# A helical minibinder against a DUF6455 domain-containing protein

The starting design was a 64-residue minibinder that laid two helices against its target, a DUF6455 domain-containing protein. All structures and binding effects described here were predicted by computation, and none was measured.

Target sequence: MRVDTIDERLALFRQMMIRAGFDPQFPLIPDEALRAGAQRCLGCQSGEECRDWLRQAEPGAPVPDFCRNAAHFAEWAAGQVTVEQDALDEAVHSLDR

Starting design: NNLSKKERKELKSIAYMLIRIARDLLRRLRELMKSGKSSKEAFYIQMEITELMRIISIILKALQ

Modelled complex:
Amino acid sequence: MRVDTIDERLALFRQMMIRAGFDPQFPLIPDEALRAGAQRCLGCQSGEECRDWLRQAEPGAPVPDFCRNAAHFAEWAAGQVTVEQDALDEAVHSLDR
Amino acid sequence: NNLSKKERKELKSIAYMLIRIARDLLRRLRELMKSGKSSKEAFYIQMEITELMRIISIILKALQ
């Protein structure tokens, strides 16, 4: 029985974030939420199912129910939309100066 | 600063255009999220908005 390294699990977390529509390099998700999401992947028992899903799922396929982050990704997406809307409103005000 | 008046005007014009595109995509994304179905369109729209936000931020930084 093989046990994933920390780096392997964090790579799965990043890949799931990308599949959920997030850019791991663009910081629109609070650091605390990212840390909690990574911690859930480190403790997750579904690593093989996660890899299998990542290999075969089409872009836009819903993150599967076995993923402990699935509901959090949905919450993050809603939060990101709000942040993006607010940032665009602020950008317009800045340009209108 | 490093920018001419013409260059500042051009960058502002580009920024307004990109903001308009991003707002339209956000509106479409909200509609898709309300449907409750994940879709290929929603996935690519999320990625497009993120890239637009990055470019807009770069332009705003250059203007100030």

Binder helix 1 ran along the target's C-terminal helix, covering Val81, Leu88 and Leu95 and forming a salt bridge from binder Arg23 to target Asp89. Helix 2 shared that surface and also reached the target loops around Gly21 and Pro59. Each step was compared with the reference, the best design up to that point. Substitutions always refer to the binder.

## 1. p.Leu29Thr/p.Leu63Phe

Leu29 rested on target Val81, while Leu63 only grazed target Leu95. The variant underperformed the starting design in silico. Thr29 scarcely reached Val81 and Phe63 found no lasting partner, so reduced hydrophobic coverage was a plausible cause.

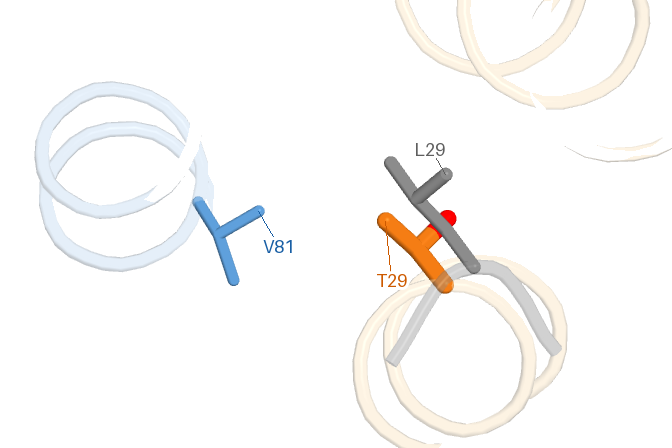
The p.Leu29Thr substitution beside target Val81, with the old side chain gray, the new one orange and the target blue. In every panel, a dashed line is a polar contact in that particular model; the description keeps to bonds found in a majority of the models.

## 2. p.Lys12Thr/p.Ala15Pro/p.Leu60Asn

All three original residues touched target Leu95. Lys12 also hydrogen-bonded to its backbone, and Leu60 reached target Ala91. In silico, the combination underperformed. Thr12 left the interface and Asn60 lost Ala91. Pro15 kept its contact but may have distorted helix 1, since proline cannot donate a backbone hydrogen bond.

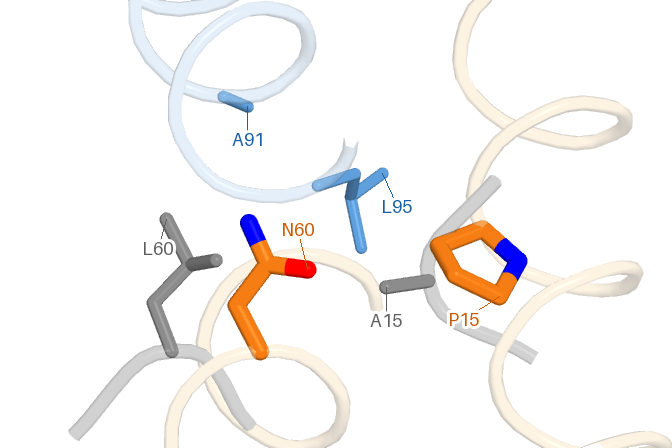
Substitutions p.Leu60Asn/p.Ala15Pro with target Ala91 and Leu95.

## 3. p.Leu26Lys/p.Phe43Asp

Leu26 lay against target Val81, Glu84 and Gln85, and Phe43 against target Arg19, Gly21, Pro59 and Gly60. This pair underperformed by a wide margin in silico. The variant could not be placed reliably on the target, perhaps because two hydrophobic contact sites had become charged at once.

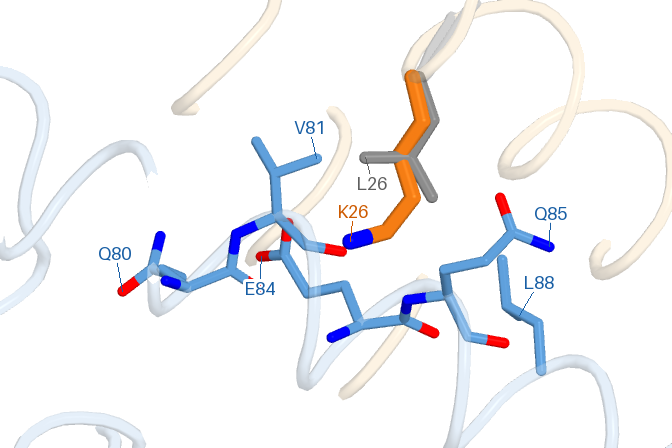
The p.Leu26Lys substitution, overlaid on the reference pose, near target Val81, Glu84 and Gln85.

## 4. p.Met53Asn/p.Arg54Lys

Met53 contacted target Glu84 and Leu88, and Arg54 brushed target Phe26. The result underperformed the reference in silico. Lys54 gained a salt bridge to target Asp23, but Asn53 made only marginal contact, and binder Met47 and Thr50 lost their packing against the target. The lost packing probably outweighed the new ion pair.

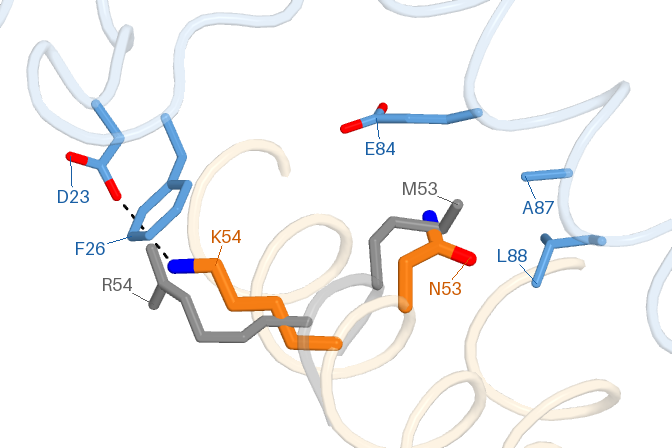
Substitutions p.Met53Asn/p.Arg54Lys with target Asp23, Phe26, Glu84 and Leu88.

## 5. p.Lys12Arg/p.Leu26Lys

Lys12 held the backbone of target Leu95, and Leu26 covered target Val81, Glu84 and Gln85. Together the substitutions underperformed in silico. Arg12 preserved the lysine's contacts. Lys26 paired with Glu84, but Val81 lost contact with binder positions 26, 29 and 30, suggesting that a salt bridge was a poor exchange for nonpolar packing.

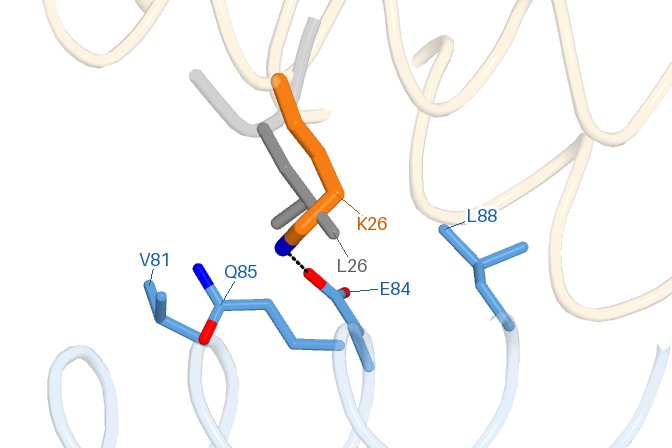
The p.Leu26Lys substitution among target Val81, Glu84, Gln85 and Leu88.

## 6. p.Met33Glu/p.Lys40Val/p.Gln46Glu

Met33 covered target Ala77, Ala78 and Val81, and Lys40 skimmed target Pro59 and Gly60. Gln46 touched target Gly21 and hydrogen-bonded to the backbone of target Ala20. The variant underperformed severely in silico. Glu33 and Val40 made little contact, while Glu46 bonded to target Gln80 but sat close to target Glu84. Charge repulsion and lost packing may both have contributed.

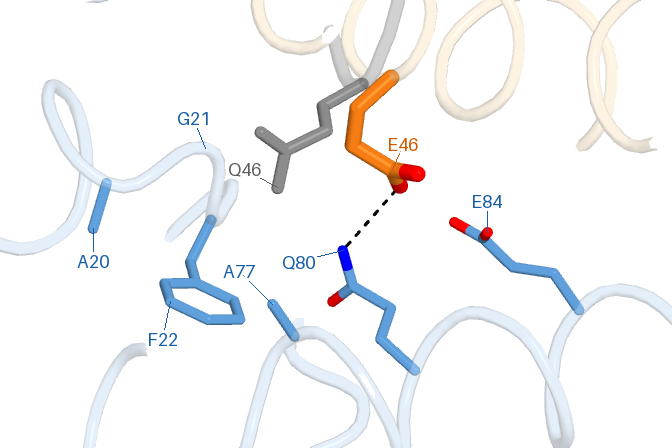
The p.Gln46Glu substitution with target Ala20, Gly21, Gln80 and Glu84.

## 7. p.Leu26Phe/p.Leu60Met

Leu26 faced target Val81, Glu84 and Gln85, and Leu60 faced target Ala91 and Leu95. Their replacements underperformed in silico. Both kept those partners, and Phe26 added target Leu88. Elsewhere, binder Thr50 gained hydrogen bonds while binder Lys12, Arg30 and Met33 lost interactions, so the bulky ring may have shifted helix 1.

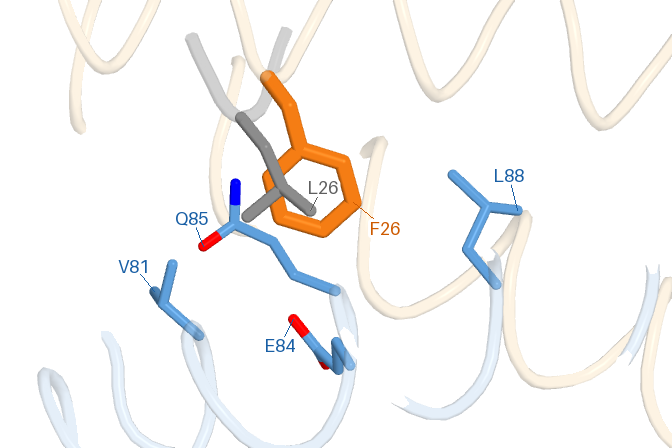
The p.Leu26Phe substitution against target Val81, Glu84, Gln85 and Leu88.

## 8. p.Lys40Arg/p.Phe43Trp

Lys40 lay at the fringe of target Pro59 and Gly60, while Phe43 spanned those residues and target Arg19 and Gly21. The pair outperformed the starting design in silico and became the reference. Arg40 formed a salt bridge with target Glu58. Trp43 stayed against Pro59 and Gly60 and hydrogen-bonded to the target backbone at Ile18 and Arg19. Its indole NH, a donor that phenylalanine lacks, plausibly helped, although neither substitution was tested alone.

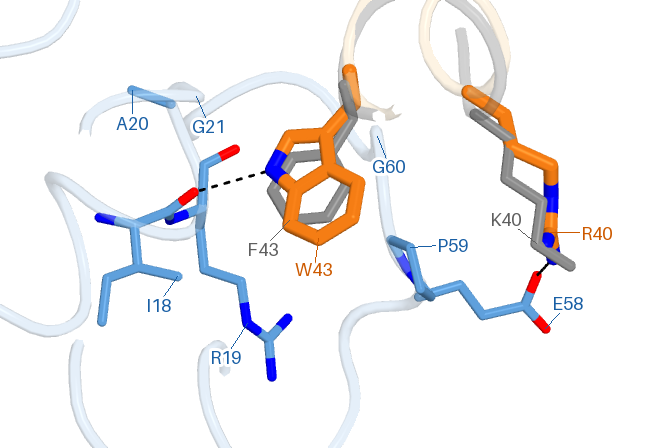
Substitutions p.Phe43Trp/p.Lys40Arg with target Ile18, Arg19, Glu58, Pro59 and Gly60.

## 9. p.Ile19Val/p.Thr50Asn/p.Glu51Gly

Ile19 touched target Leu88, Ala91 and Val92, Thr50 touched target Asp23, and Glu51 had no stable partner. In silico, this variant outperformed the reference, and all three substitutions were carried forward. Val19 kept only Leu88, and Gly51 stayed out of contact. Asn50 added a hydrogen bond to the backbone of target Gly21, while binder Gln46 gained one to target Glu84. Better polar pairing along helix 2 may explain the gain.

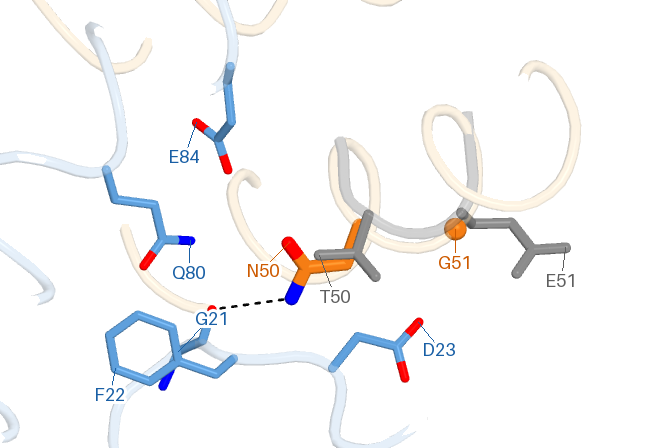
Substitutions p.Thr50Asn/p.Glu51Gly with target Gly21, Asp23 and Glu84.

## 10. p.Leu26Ile/p.Arg30Gln

Leu26 still met target Val81, Glu84 and Gln85, and Arg30 touched Val81 and hydrogen-bonded to Gln85. The new design outperformed the reference in silico and replaced it. Ile26 retained only Gln85 and Gln30 only Val81, while binder Arg54 settled against target Phe26. These contacts did not readily explain the improvement.

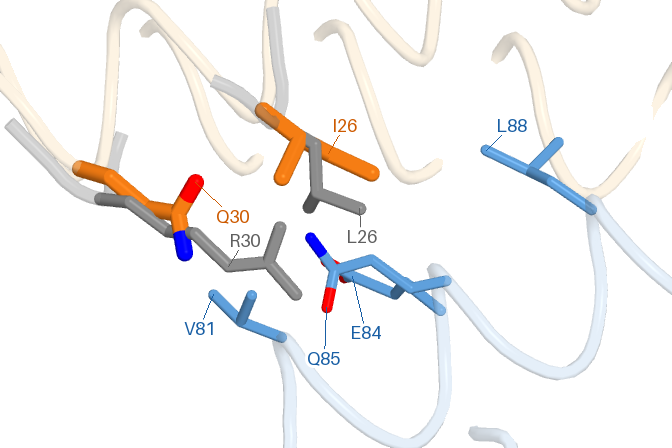
Substitutions p.Leu26Ile/p.Arg30Gln beside target Val81, Glu84 and Gln85.

## 11. p.Val19Ala/p.Gln30Arg/p.Met53Phe

Val19 sat on target Leu88, Gln30 on target Val81, and Met53 on target Phe26, Glu84 and Leu88. The triple substitution underperformed in silico. Arg30 kept Val81 and Phe53 added target Leu28 and Ala87, but Ala19 hardly reached the target. Alanine may have been too small, or the ring too bulky for its neighbors.

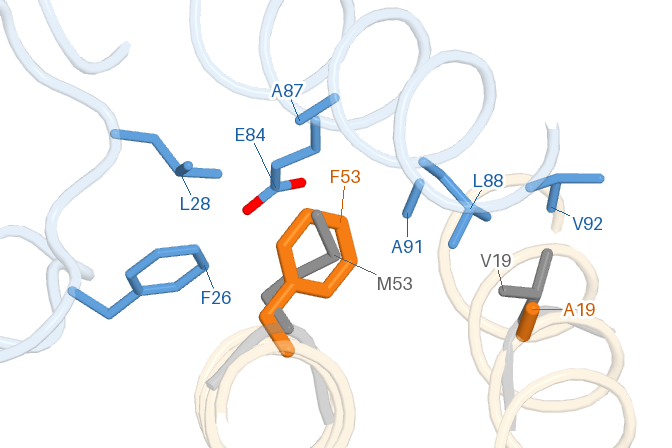
Substitutions p.Met53Phe/p.Val19Ala with target Phe26, Leu28, Leu88 and Val92.

## 12. p.Tyr16Gly/p.Arg54Lys

Tyr16 lay on target Leu95 and hydrogen-bonded to its backbone and to target Asp96. Arg54 formed a salt bridge with target Asp23 and touched target Gln25 and Phe26. This design underperformed in silico. Lys54 kept the bridge but lost Gln25, and Gly16 gave up nearly all the tyrosine's interactions. Binder Lys12 also lost its hydrogen bond, suggesting a looser hold on the target's C-terminus.

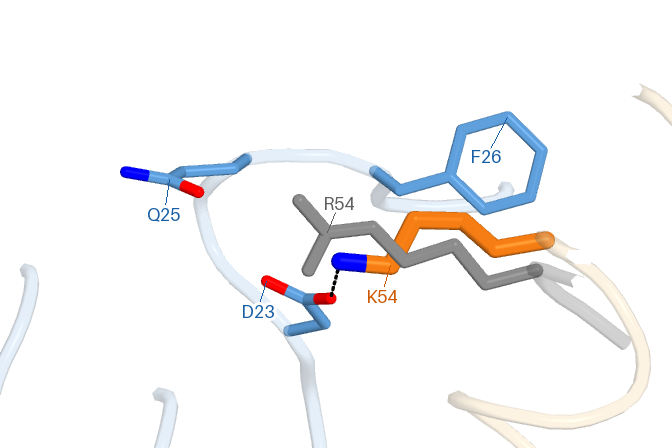
The p.Arg54Lys substitution with target Asp23, Gln25 and Phe26.

## 13. p.Gln46Asn/p.Asn50Ser

Gln46 touched target Gly21 and Gln80 and bonded to target Glu84. Asn50 bonded to the Gly21 backbone and touched target Asp23. With both shortened, the design underperformed heavily in silico. Asn46 bonded to Gln80 and Ser50 to Asp23 instead. The original partners apparently mattered, and the shorter side chains probably could not reach them.

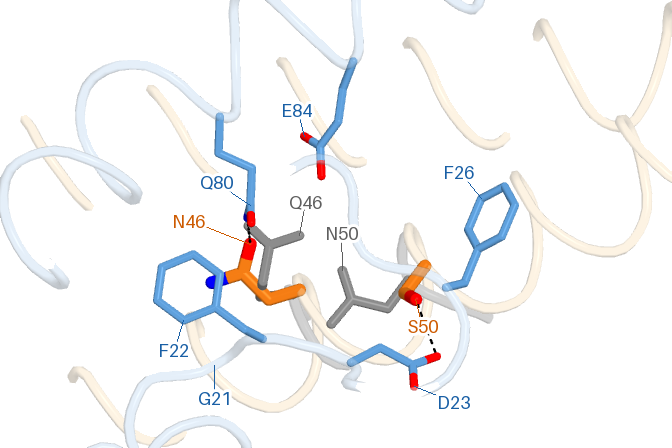
Substitutions p.Asn50Ser/p.Gln46Asn among target Gly21, Asp23, Gln80 and Glu84.

## 14. p.Arg40Phe/p.Met53Leu

In the reference, Arg40 now simply leaned on target Pro59, and Met53 contacted target Phe26, Glu84 and Leu88. The variant roughly matched the reference in silico and was not retained. Both new residues kept those partners, although binder Trp43 and Tyr44 lost interactions. Leucine appeared to be a reasonable stand-in for methionine.

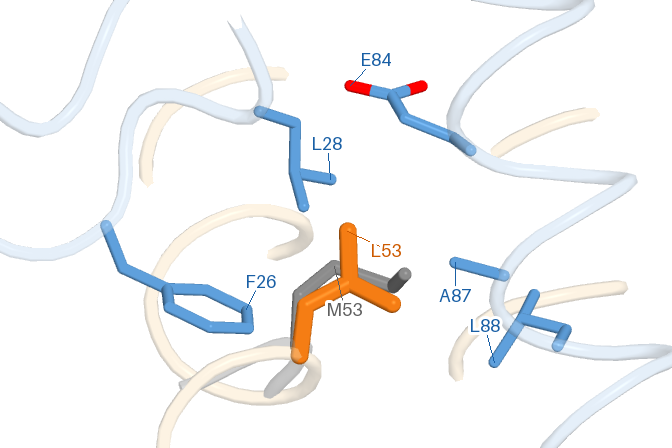
The p.Met53Leu substitution against target Phe26, Glu84 and Leu88.

## 15. p.Ser39Asn/p.Arg40Asn

Ser39 touched target Gly60 and hydrogen-bonded to its backbone, next to the contact between Arg40 and target Pro59. Performance in silico was essentially unchanged, and the reference stood. Asn39 kept the packing without the bond, and Asn40 only skirted the loop, suggesting that neither lost interaction was essential.

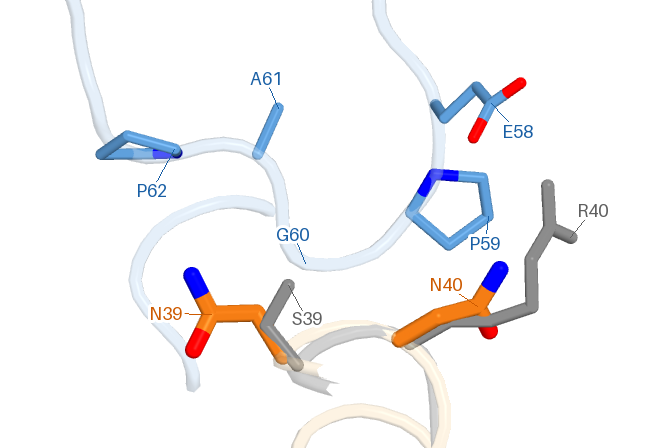
Substitutions p.Ser39Asn/p.Arg40Asn beside target Glu58, Pro59 and Gly60.

## 16. p.Ser39Asn/p.Gln46Ser

Ser39 bonded to target Gly60, and Gln46 linked target Gly21, Gln80 and Glu84. In silico, the pair greatly underperformed. Asn39 merely grazed Gly60, and Ser46 kept only a faint contact with Gly21. Since Asn39 had been tolerated in step 15, the loss of Gln46 was the likelier cause.

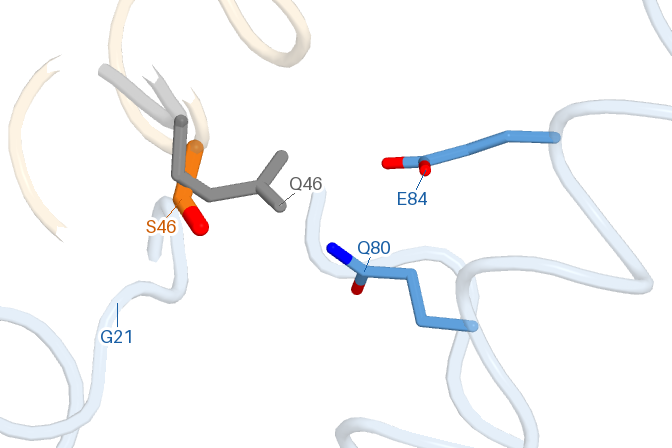
The p.Gln46Ser substitution with target Gly21, Gln80 and Glu84.

## 17. p.Ala15Ser/p.Tyr44Glu/p.Gln46Tyr

Ala15 touched target Leu95, Tyr44 touched target Pro59, and Gln46 sat among target Gly21, Gln80 and Glu84. The variant underperformed drastically in silico, and no dependable binding geometry emerged. Tyrosine may have fitted poorly at position 46, but its effect could not be separated from those of the other substitutions.

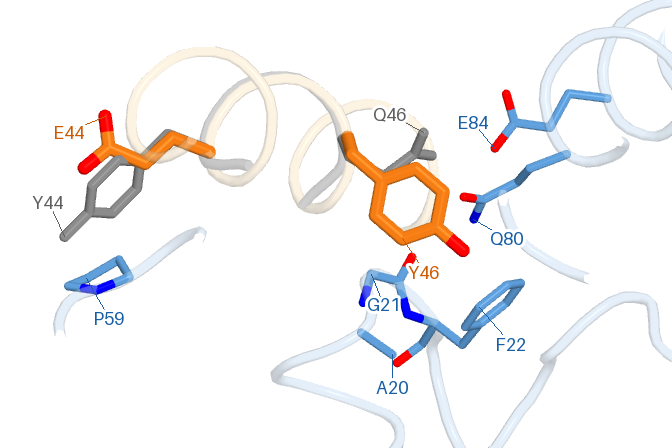
Substitutions p.Gln46Tyr/p.Tyr44Glu, overlaid on the reference pose, near target Gly21, Pro59, Gln80 and Glu84.

## 18. p.Arg40Phe/p.Arg54Met

Arg40 rested on target Pro59, while Arg54 paired with target Asp23 and touched target Gln25 and Phe26. This combination underperformed by a large margin in silico. Phe40 kept Pro59, but Met54 retained only Phe26. Phe40 and the same losses at binder Trp43 and Tyr44 had been tolerated in step 14, which pointed to position 54 and probably its missing salt bridge.

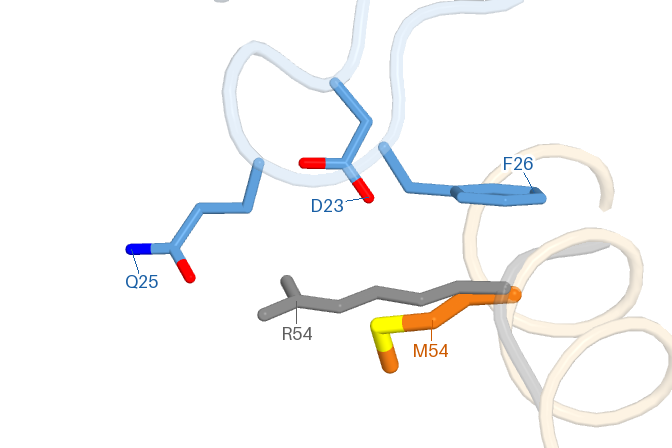
The p.Arg54Met substitution with target Asp23, Gln25 and Phe26.

## The final design and what the target favors

The best design came from step 10 and far outperformed the start in silico, with a confidently predicted interface. It carried p.Ile19Val/p.Leu26Ile/p.Arg30Gln/p.Lys40Arg/p.Phe43Trp/p.Thr50Asn/p.Glu51Gly.

Final sequence: NNLSKKERKELKSIAYMLVRIARDLIRRLQELMKSGKSSREAWYIQMEINGLMRIISIILKALQ

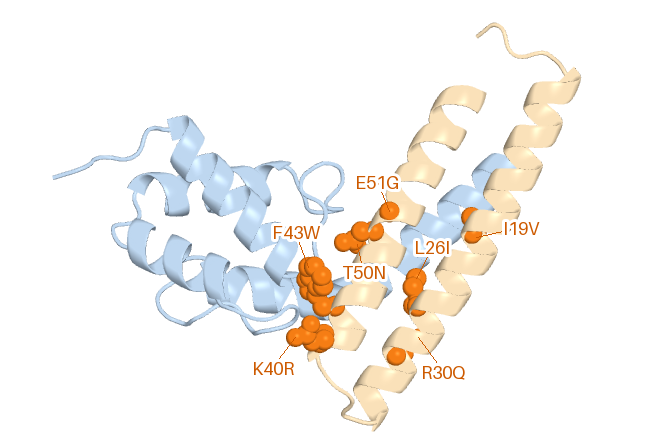
The final complex, with the target pale blue, the binder pale orange and side chains that differ from the start as orange spheres.

The predictions favor a binder that covers the target's C-terminal helix with nonpolar side chains and meets the neighboring loops with well-placed polar groups. Because substitutions came in groups, individual preferences remain inferences.

On binder helix 2, they favor glutamine at 46 to span target Gly21 and Glu84, and a positive residue at 54 to pair with target Asp23. Tryptophan at 43 and asparagine at 50 supply hydrogen bonds to the target backbone. Methionine or leucine suits position 53, while 39 and 40 appear permissive. On helix 1, they favor medium-sized aliphatic residues at 19 and 26, with binder Lys12, Ala15 and Tyr16 joining Leu60 of helix 2 around target Leu95.

The predictions argue most consistently against replacing binder Gln46, since every variant with a shorter, acidic or aromatic residue there fared far worse. They also disfavor removing the charge at 54, placing lysine or phenylalanine at 26, and stripping away packing side chains at 16, 43 or 53.